# Mutating a minibinder against a helicase ATP-binding domain

The surface covered by the binder was an exposed β-strand of the target, with nonpolar side chains alongside it and charged residues toward either end. The target was a helicase ATP-binding domain-containing protein from Obtectomera, possibly a single domain of the full protein.

Target sequence: MPAAILRSCGVKTNAIVSEPRRVAAIGLAERVASELGDEVGGLVGYQVRLQSKPPRPPCGTVLYCTSGILLRRLQSNPGLNGCSHVIIDEAHERDVNTDITLLLLKRALDINPELKVVIMSATLDVGVFKR

Starting minibinder, 75 residues: HSEIEREVVRVEEDEEGPIYGEIIFERGRPVAIIVSLSPRFRSRRKIVIPMRGEGVTVEALVEEARRVLELMRAQ

Computed backbone of the complex, before any changes:
């Protein structure tokens, strides 16, 4: 999905994808970069605790990260200004950072209504958005 | 305030049948769509697409759900 977003939206897309585990964030960033014929740290990058190969502006970009990293970004940039898409993968994993992040994303949509949020889960009750 | 209005809508027709979404209302305003995926997406995944801003309609949520489904199929 993130690679398809880059293809359809062009270079103006800056997407953040939250994965529940650092291995998934790194592995998916590597797989997607390979599918695009690029290296990690170009159009597609990752950021996890203590290890990163972030994507490089001015290109449209995809950043894979863990929930803690996304939470930190929301704390410093509550509306995620400069980000076009946020994708929460495996939301059913329900760690503390994911729950807080979902609440902050609800507020981020109030601040930045043009932000596109997609939440994916296998078993989901998305109570935070149903209240 | 404890009751959430819900409306089930057809998002699109697929080879395996229709794909439905559930529109979530808050204080009478549509605020999200929940799409239930068929087994061909490897799992019974649900996709939640919240939307905020003036003029959010049921049709806008359905159109956004269609865009997301199209992007998922392009992978």
């Amino acid at each position: 999905m993130p690679a398809a977003i880059l293809r359809s939206c062009g270079v103006k897309t800056n997407a953040i994808v939250s994965e529940p585990r650092r291995v998934a964030a790194i592995g998916l960033a590597e797989r997607v970069a390979s599918e695009l014929g690029d290296e990690v740290g170009g159009l597609v990058g990752y950021q996890v605790r203590l290890q990163s190969k972030p994507p490089r502006p001015p290109c449209g970009t995809v950043l894979y990260c863990t929930s803690g990293i996304l939470l930190r970004r929301l704390q410093s940039n509550p509306g995620l200004n400069g980000c076009s898409h946020v994708i929460i993968d495996e939301a059913h994993e329900r760690d503390v950072n994911t729950d807080i992040t979902l609440l902050l994303l609800k507020r981020a949509l109030d601040i930045n209504p043009e932000l596109k949020v997609v939440i994916m889960s296998a078993t989901l009750d998305v109570g935070v958005f149903k209240r | 305030h404890s009751e959430i209005e819900r409306e089930v809508v057809r998002v699109e027709e697929d080879e395996e049948g229709p794909i439905y979404g559930e529109i979530i209302f808050e204080r009478g305003r549509p605020v999200a769509i929940i799409v239930s995926l068929s087994p061909r997406f490897r799992s019974r995944r649900k996709i939640v697409i919240p939307m905020r801003g003036e003029g959010v309609t049921v049709e806008a949520l359905v159109e956004e759900a269609r865009r997301v489904l199209e992007l998922m199929r392009a992978q």

At the start, the binder's fourth strand made backbone hydrogen bonds with target Ile119 and Ser121, while its helix lay against target Lys116, Val118 and the target's N-terminus. Every structure and effect reported here rested on a computed prediction of the interface, not on measurement.

Each variant was made from the template, meaning the best design so far, and its mutations were carried forward only where stated. Residues belong to the binder unless marked as the target's.

## 1. p.Val48Phe

The p.Val48Phe variant was predicted to bind more strongly than the starting design and became the template. On the fourth strand, Val48 had rested against target Val126. Phenylalanine kept that contact and the backbone bond to target Ile119, and also packed against target Ile119, Leu124 and Phe129. The larger ring probably filled this nonpolar patch better.

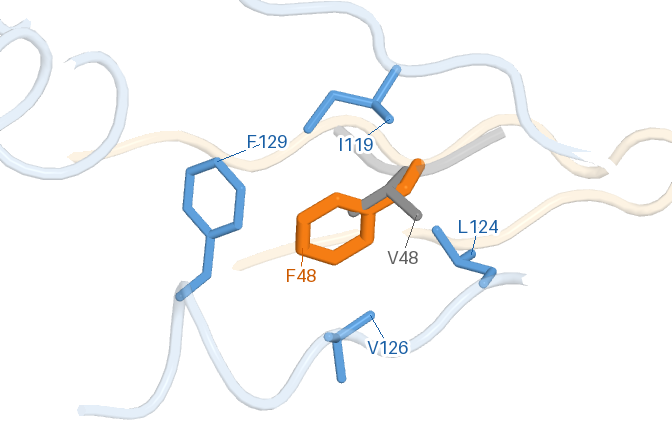
Binder p.Val48Phe, with the old side chain gray, the new one orange, and target Ile119, Leu124, Val126 and Phe129 blue. In every panel, a dashed line is a polar contact in that particular model; the text goes by what most predictions agree on, which may be fewer bonds.

## 2. p.Phe48Val + p.Ala74Ser

Against p.Phe48Val + p.Ala74Ser, the template remained the better predicted binder. Restoring valine reduced packing at position 48 to target Val126 alone, while Ser74 on the helix only grazed target Ala4. Loss of the ring was the likely cause, since it undid the preceding mutation.

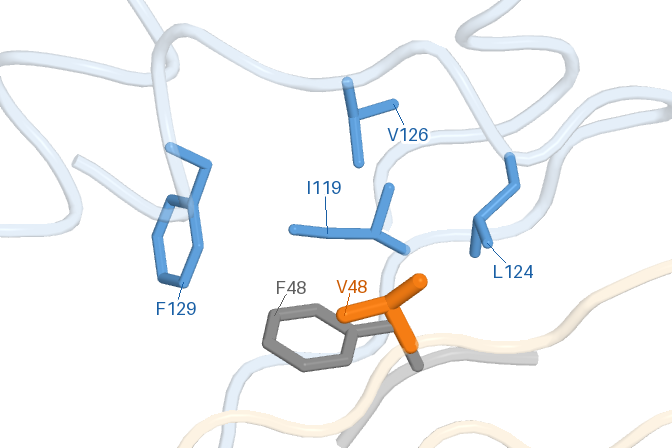
Binder p.Phe48Val beside target Ile119, Leu124, Val126 and Phe129.

## 3. p.Ile49Arg + p.Gln75Ile

The predicted effect of p.Ile49Arg + p.Gln75Ile was much weaker binding. Fourth-strand Ile49 had packed against target Val118, whereas arginine lay against target Lys116. Terminal residue 75 moved from brushing target Met1 to touching target Val32 and Val62, and Arg45 lost its salt bridge to target Asp89. Trading a nonpolar contact for neighboring positive charges may have hurt, but neither mutation was isolated.

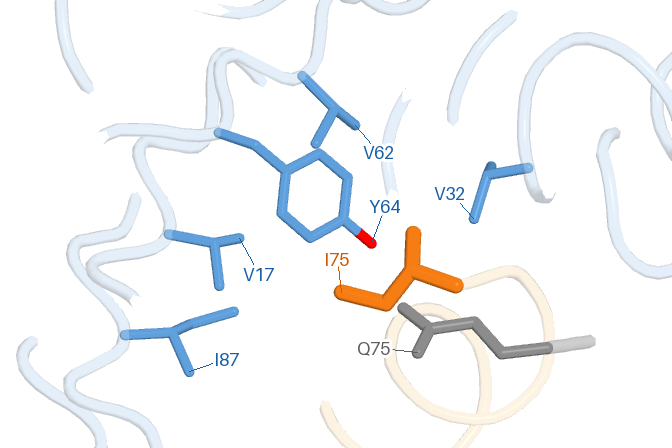
Binder p.Gln75Ile near target Val32, Val62 and Tyr64, with the old binder laid onto the new pose.

## 4. p.Glu26Ile

As for p.Glu26Ile, the binder ended up binding far worse in the prediction. Second-strand Glu26 had only skimmed target Lys130, and isoleucine packed against it. Elsewhere, Arg45 gained a salt bridge to target Glu90 and Ile49 lost contact with target Val118. An acid may have suited the target's basic C-terminal end better than a hydrocarbon did.

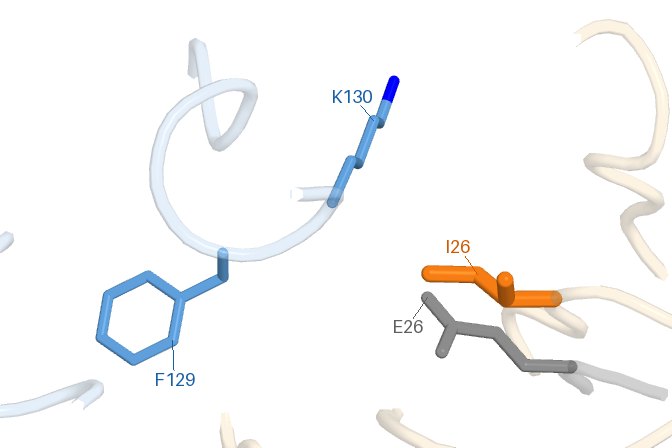
Binder p.Glu26Ile beside target Phe129 and Lys130.

## 5. p.Ile24Phe

Here p.Ile24Phe kept predicted binding about steady. Neither side chain at this second-strand position made lasting contact with the target. The salt bridge to target Asp89 passed from Arg45 to Arg44, and Ser43 gained a backbone bond to target Ala122 as Arg45 left target Ser121, exchanges that may have balanced out.

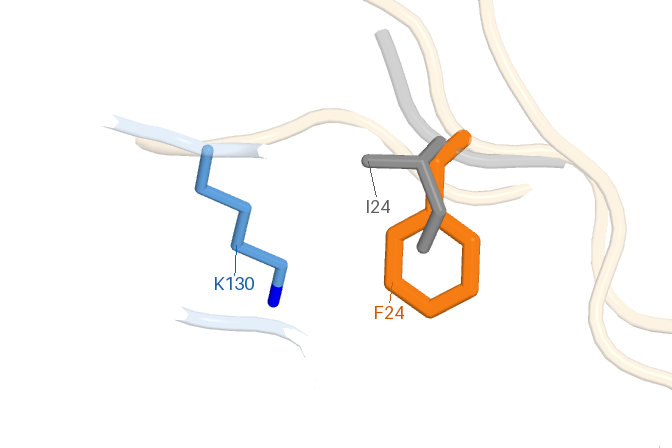
Binder p.Ile24Phe with target Lys130.

## 6. p.Lys46Ile + p.Pro50Glu + p.Gly55Asn

The p.Lys46Ile + p.Pro50Glu + p.Gly55Asn variant was computed to bind far more strongly and became the template. On the fourth strand, Ile46 kept the backbone bond to target Ser121 and packing against target Leu124, and added target Thr123. Glu50 still touched target Leu109, gave up proline's packing against target Val117 and Phe129, and formed a backbone bond with that valine. Loop residue 55 stayed clear of the target, while Glu26 gained a salt bridge to target Arg131.

Isoleucine favors strands, and replacing proline restores a backbone NH, so better strand pairing was a plausible explanation. No single mutation could be credited.

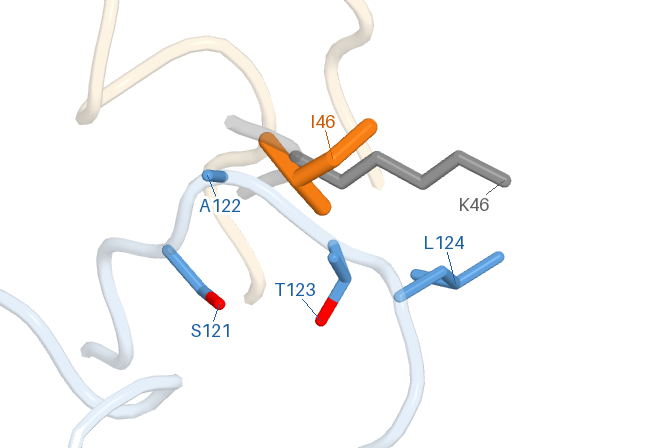
Binder p.Lys46Ile alongside target Ser121, Ala122, Thr123 and Leu124.

## 7. p.Phe48Glu + p.Glu50Ile + p.Glu70Arg

The template was predicted to outperform p.Phe48Glu + p.Glu50Ile + p.Glu70Arg, which adopted a different pose. Glu48 lacked the ring's packing against target Ile119 and Phe129, and residue 50 paired with target Ile119 and Ser121 in place of target Val117. On the helix, Arg70 lost glutamate's hydrogen bond to the backbone of target Ala4. A charge facing the nonpolar patch may have helped displace the strand.

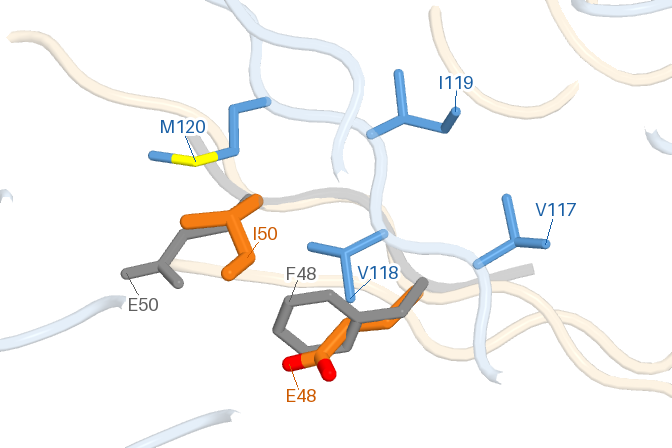
Binder p.Phe48Glu + p.Glu50Ile along target Val117 to Met120, with the old binder laid onto the new pose.

## 8. p.Met51Arg + p.Glu63Pro + p.Glu70Ser

The expected effect of p.Met51Arg + p.Glu63Pro + p.Glu70Ser was much weaker binding. Fourth-strand residue 51 still touched target Lys116, but now with a like charge. Ser70 lost the hydrogen bond to target Ala4. Residue 63 had no stable contact before or after, although proline could have disturbed its helix. Any of these might have contributed.

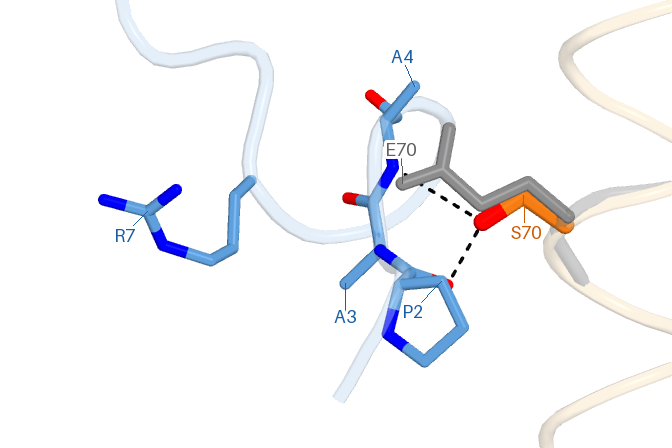
Binder p.Glu70Ser near target Pro2, Ala3, Ala4 and Arg7.

## 9. p.Arg42Asn + p.Arg52Asn + p.Met72Leu

With p.Arg42Asn + p.Arg52Asn + p.Met72Leu, the binder was modelled as binding about as well as before. Loop residue 52 lost both a salt bridge to target Asp110 and a likely repulsion from target Lys106, and gained a hydrogen bond to the backbone of target Leu109. These effects may have cancelled. On the helix, Leu72 preserved methionine's packing against target Met120, and loop residue 42 remained unengaged.

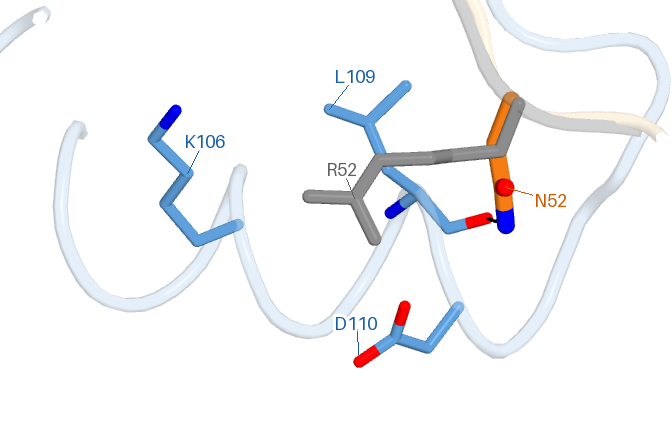
Binder p.Arg52Asn beside target Lys106, Leu109 and Asp110.

## 10. p.Glu63Tyr

Here p.Glu63Tyr sharply lowered predicted binding. Glu63 on the helix had no lasting target contact, whereas tyrosine met target Phe129 in a different pose. The new aromatic ring may have favored a poorer docking arrangement, though that contact alone did not explain the loss.

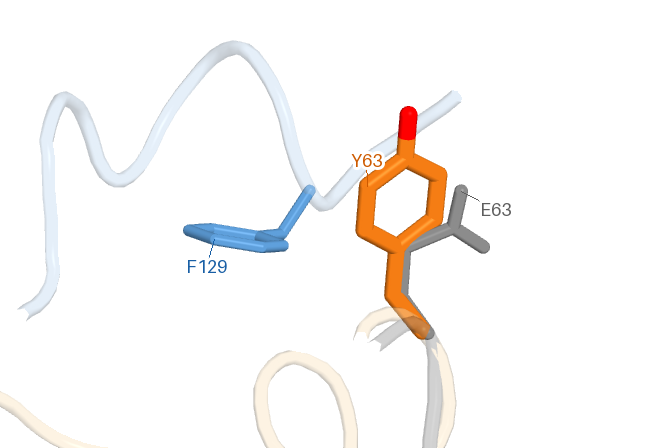
Binder p.Glu63Tyr and target Phe129, with the old binder laid onto the new pose.

## 11. p.Ile34Leu + p.Ile49Met + p.Leu71Tyr

The p.Ile34Leu + p.Ile49Met + p.Leu71Tyr variant was predicted to bind less strongly than the template. Strand residues 34 and 49 kept their respective partners, target Leu124 and Val118. On the helix, where Leu71 had made only glancing contacts, tyrosine touched target Pro2 and hydrogen-bonded to target Tyr64. However, Gln75 stopped packing against target Tyr64 and Arg67 lost its bond to target Thr13, so the bulkier ring may have displaced useful neighbors.

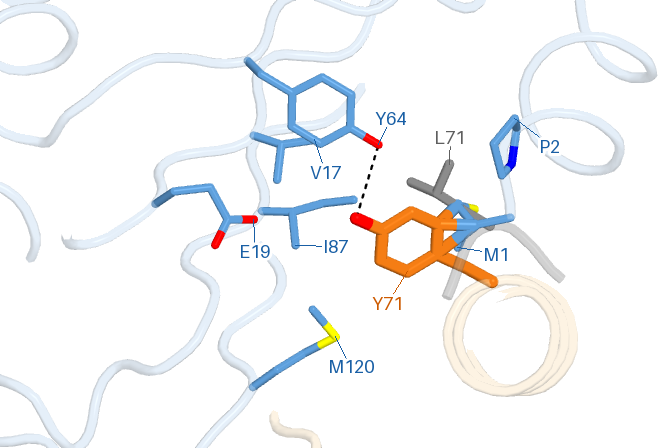
Binder p.Leu71Tyr among target Pro2, Tyr64, Ile87 and Met120.

## 12. p.Glu63Ala

With p.Glu63Ala, the template was roughly matched in predicted binding. Neither residue engaged the target, and only the packing of Glu70 against target Ala4 was lost. The glutamate thus seemed dispensable, suggesting that the earlier tyrosine result reflected the added ring more than the missing charge.

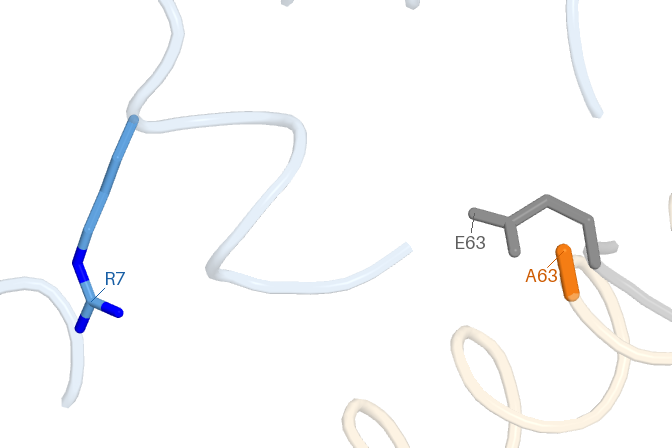
Binder p.Glu63Ala with target Arg7.

## 13. p.Glu7Arg

The computed effect of p.Glu7Arg was binding neither clearly stronger nor weaker. This first-strand position lay away from the target with either side chain, which probably explained why reversing its charge was tolerated.

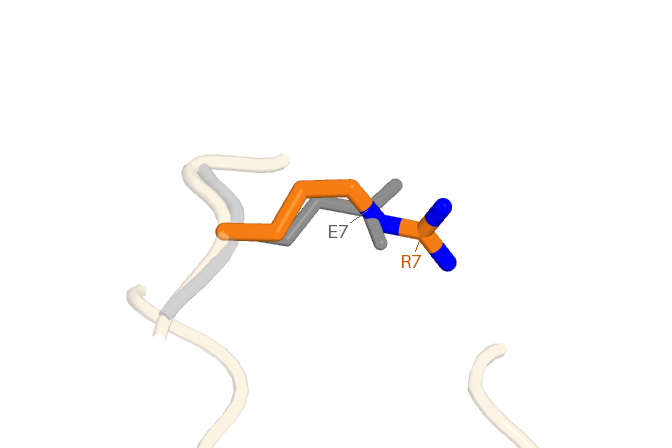
Binder p.Glu7Arg, with no target residue close enough to draw.

## 14. p.Phe48Val

As for p.Phe48Val alone, the binder ended up with worse predicted binding. Valine retained the backbone bond to target Ile119 and touched target Phe129, but no longer packed against that isoleucine. The salt bridge from Glu26 to target Arg131 also disappeared. Again, a small side chain appeared to underfill the patch.

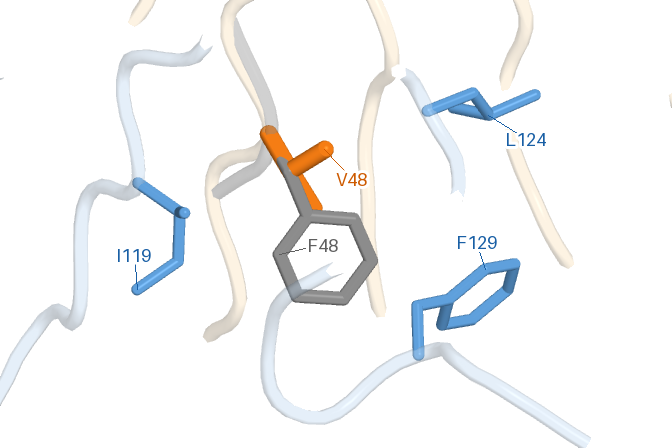
Binder p.Phe48Val facing target Ile119, Leu124 and Phe129.

## 15. p.Phe48Glu + p.Arg52Glu + p.Ala74Ser

Here p.Phe48Glu + p.Arg52Glu + p.Ala74Ser greatly lowered modelled binding and changed the pose. Glu48 exchanged nonpolar packing for a salt bridge to target Arg7. Residue 52 left target Leu109 and Asp110 for backbone bonds with target Ser121 and Thr123, and residue 74 lost its faint contacts. Acids probably suited neither the nonpolar patch nor the vicinity of target Asp110, though their effects were not separated.

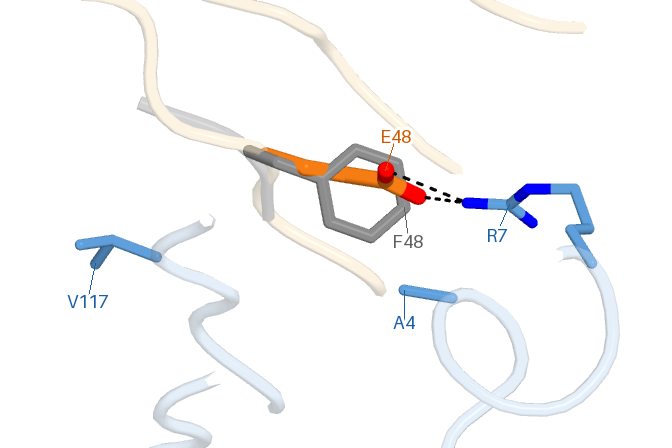
Binder p.Phe48Glu near target Ala4, Arg7 and Val117, with the old binder laid onto the new pose.

## 16. p.Gln75Tyr

The p.Gln75Tyr variant was expected to bind less strongly than the template. Terminal Gln75 had packed against target Leu28 and Tyr64, hydrogen-bonded to the latter and made a backbone hydrogen bond to target Arg31. Tyrosine merely brushed target Leu28, Arg31 and Glu35. The slender, flexible amide seemingly fitted where a rigid ring could not.

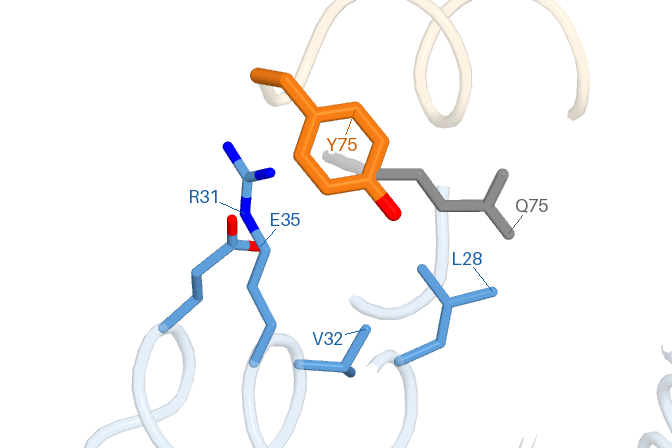
Binder p.Gln75Tyr near target Leu28, Arg31, Val32 and Glu35, with the old binder laid onto the new pose.

## 17. p.Ile23Val + p.Arg44Asn

The template was outperformed in predicted binding by p.Ile23Val + p.Arg44Asn, which replaced it. Loop residue Arg44 had formed salt bridges with target Asp89 and Glu90. Asparagine instead hydrogen-bonded to target Asp89 and the backbone of target Ser121, packing against that serine as well as target Met120. Phe48 also regained target Val126. A short amide may have fitted this polar site more closely, but an indirect contribution from second-strand residue 23, which had no stable target contact, could not be excluded.

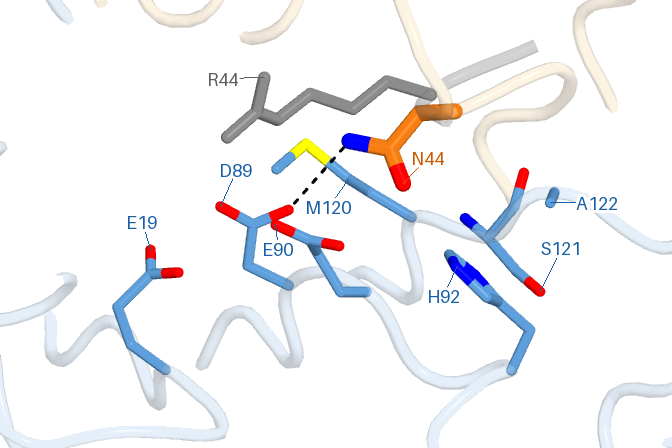
Binder p.Arg44Asn among target Asp89, Glu90, Met120 and Ser121.

## 18. p.Glu50Asp + p.Ala74Pro

The predicted effect of p.Glu50Asp + p.Ala74Pro was much weaker binding, with a shifted pose. Asp50 kept the backbone bond to target Val117 but lost glutamate's packing against target Phe129 and salt bridge to target Arg131. Pro74 lost alanine's contact with target Glu35. Shorter reach at position 50, a distorted helix end, or both could have been responsible.

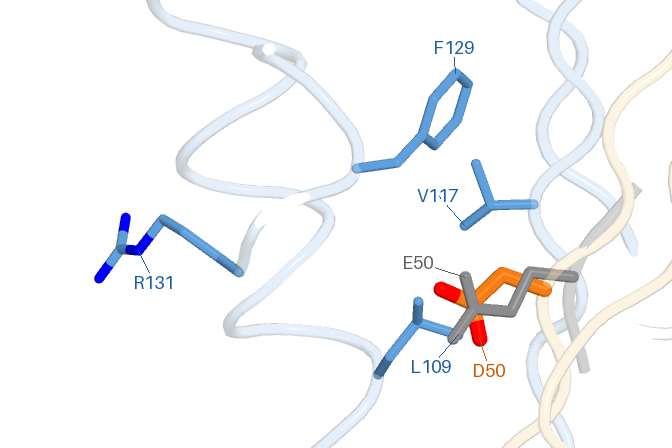
Binder p.Glu50Asp with target Leu109, Val117, Phe129 and Arg131.

## 19. p.Val31Ile + p.Gln75Asn

With p.Val31Ile + p.Gln75Asn, computed binding ended up far worse. Third-strand residue 31 lost a marginal contact with target Arg131. Asn75 lost glutamine's hydrogen bonds and packing, only grazing target Arg31 and Glu35, and Asn44 lost its hydrogen bonds too. Asparagine, one methylene shorter than glutamine, may have failed to reach target Tyr64, although it was not tested alone.

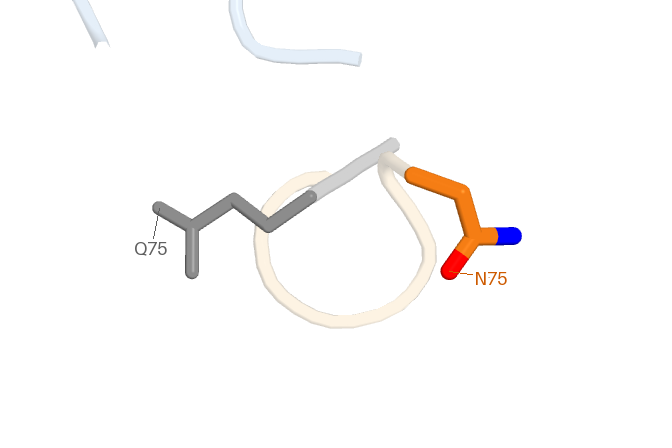
Binder p.Gln75Asn, with the old binder laid onto the new pose and no target residue close enough to draw.

## The final design and what the target favored

Variant 17 was the best overall and was predicted to bind far better than the start, with a confidently modelled interface. It carried p.Ile23Val + p.Arg44Asn + p.Lys46Ile + p.Val48Phe + p.Pro50Glu + p.Gly55Asn.

Final sequence: HSEIEREVVRVEEDEEGPIYGEVIFERGRPVAIIVSLSPRFRSNRIIFIEMRGENVTVEALVEEARRVLELMRAQ

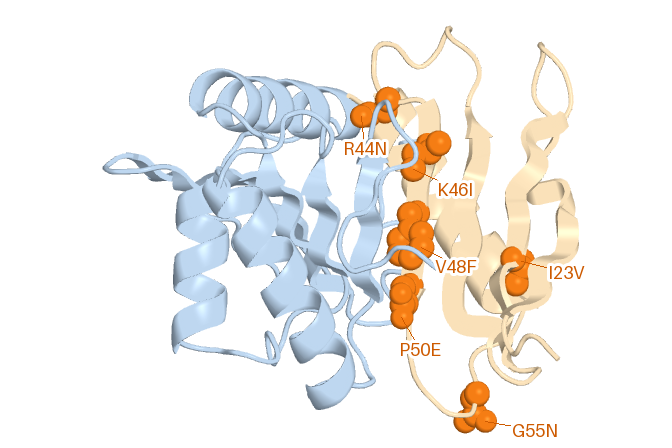
The final complex, with the target pale blue, the binder pale orange and side chains that differ from the start as orange spheres.

The predictions favored a binder strand paired with target Val117, Ile119 and Ser121. The clearest side-chain preference was for a large nonpolar ring at position 48, against target Ile119, Val126 and Phe129. Grouped mutations also supported a branched nonpolar residue at 46, a glutamate at 50 long enough to reach target Arg131, and a short amide at 44 bonding to target Asp89 and Ser121. Around this strand, the predictions favored an acid at 26 near the target's basic tail, nonpolar residues at 49 and 72 against target Val118 and Met120, and glutamine at 75 beside target Tyr64.

The substitutions to avoid, judging by single-mutation predictions, were valine at 48, isoleucine at 26 and tyrosine at 63 or 75. With less certainty, combined mutations also argued against an acid at 48, arginine next to target Lys116 and proline in the binder's helix.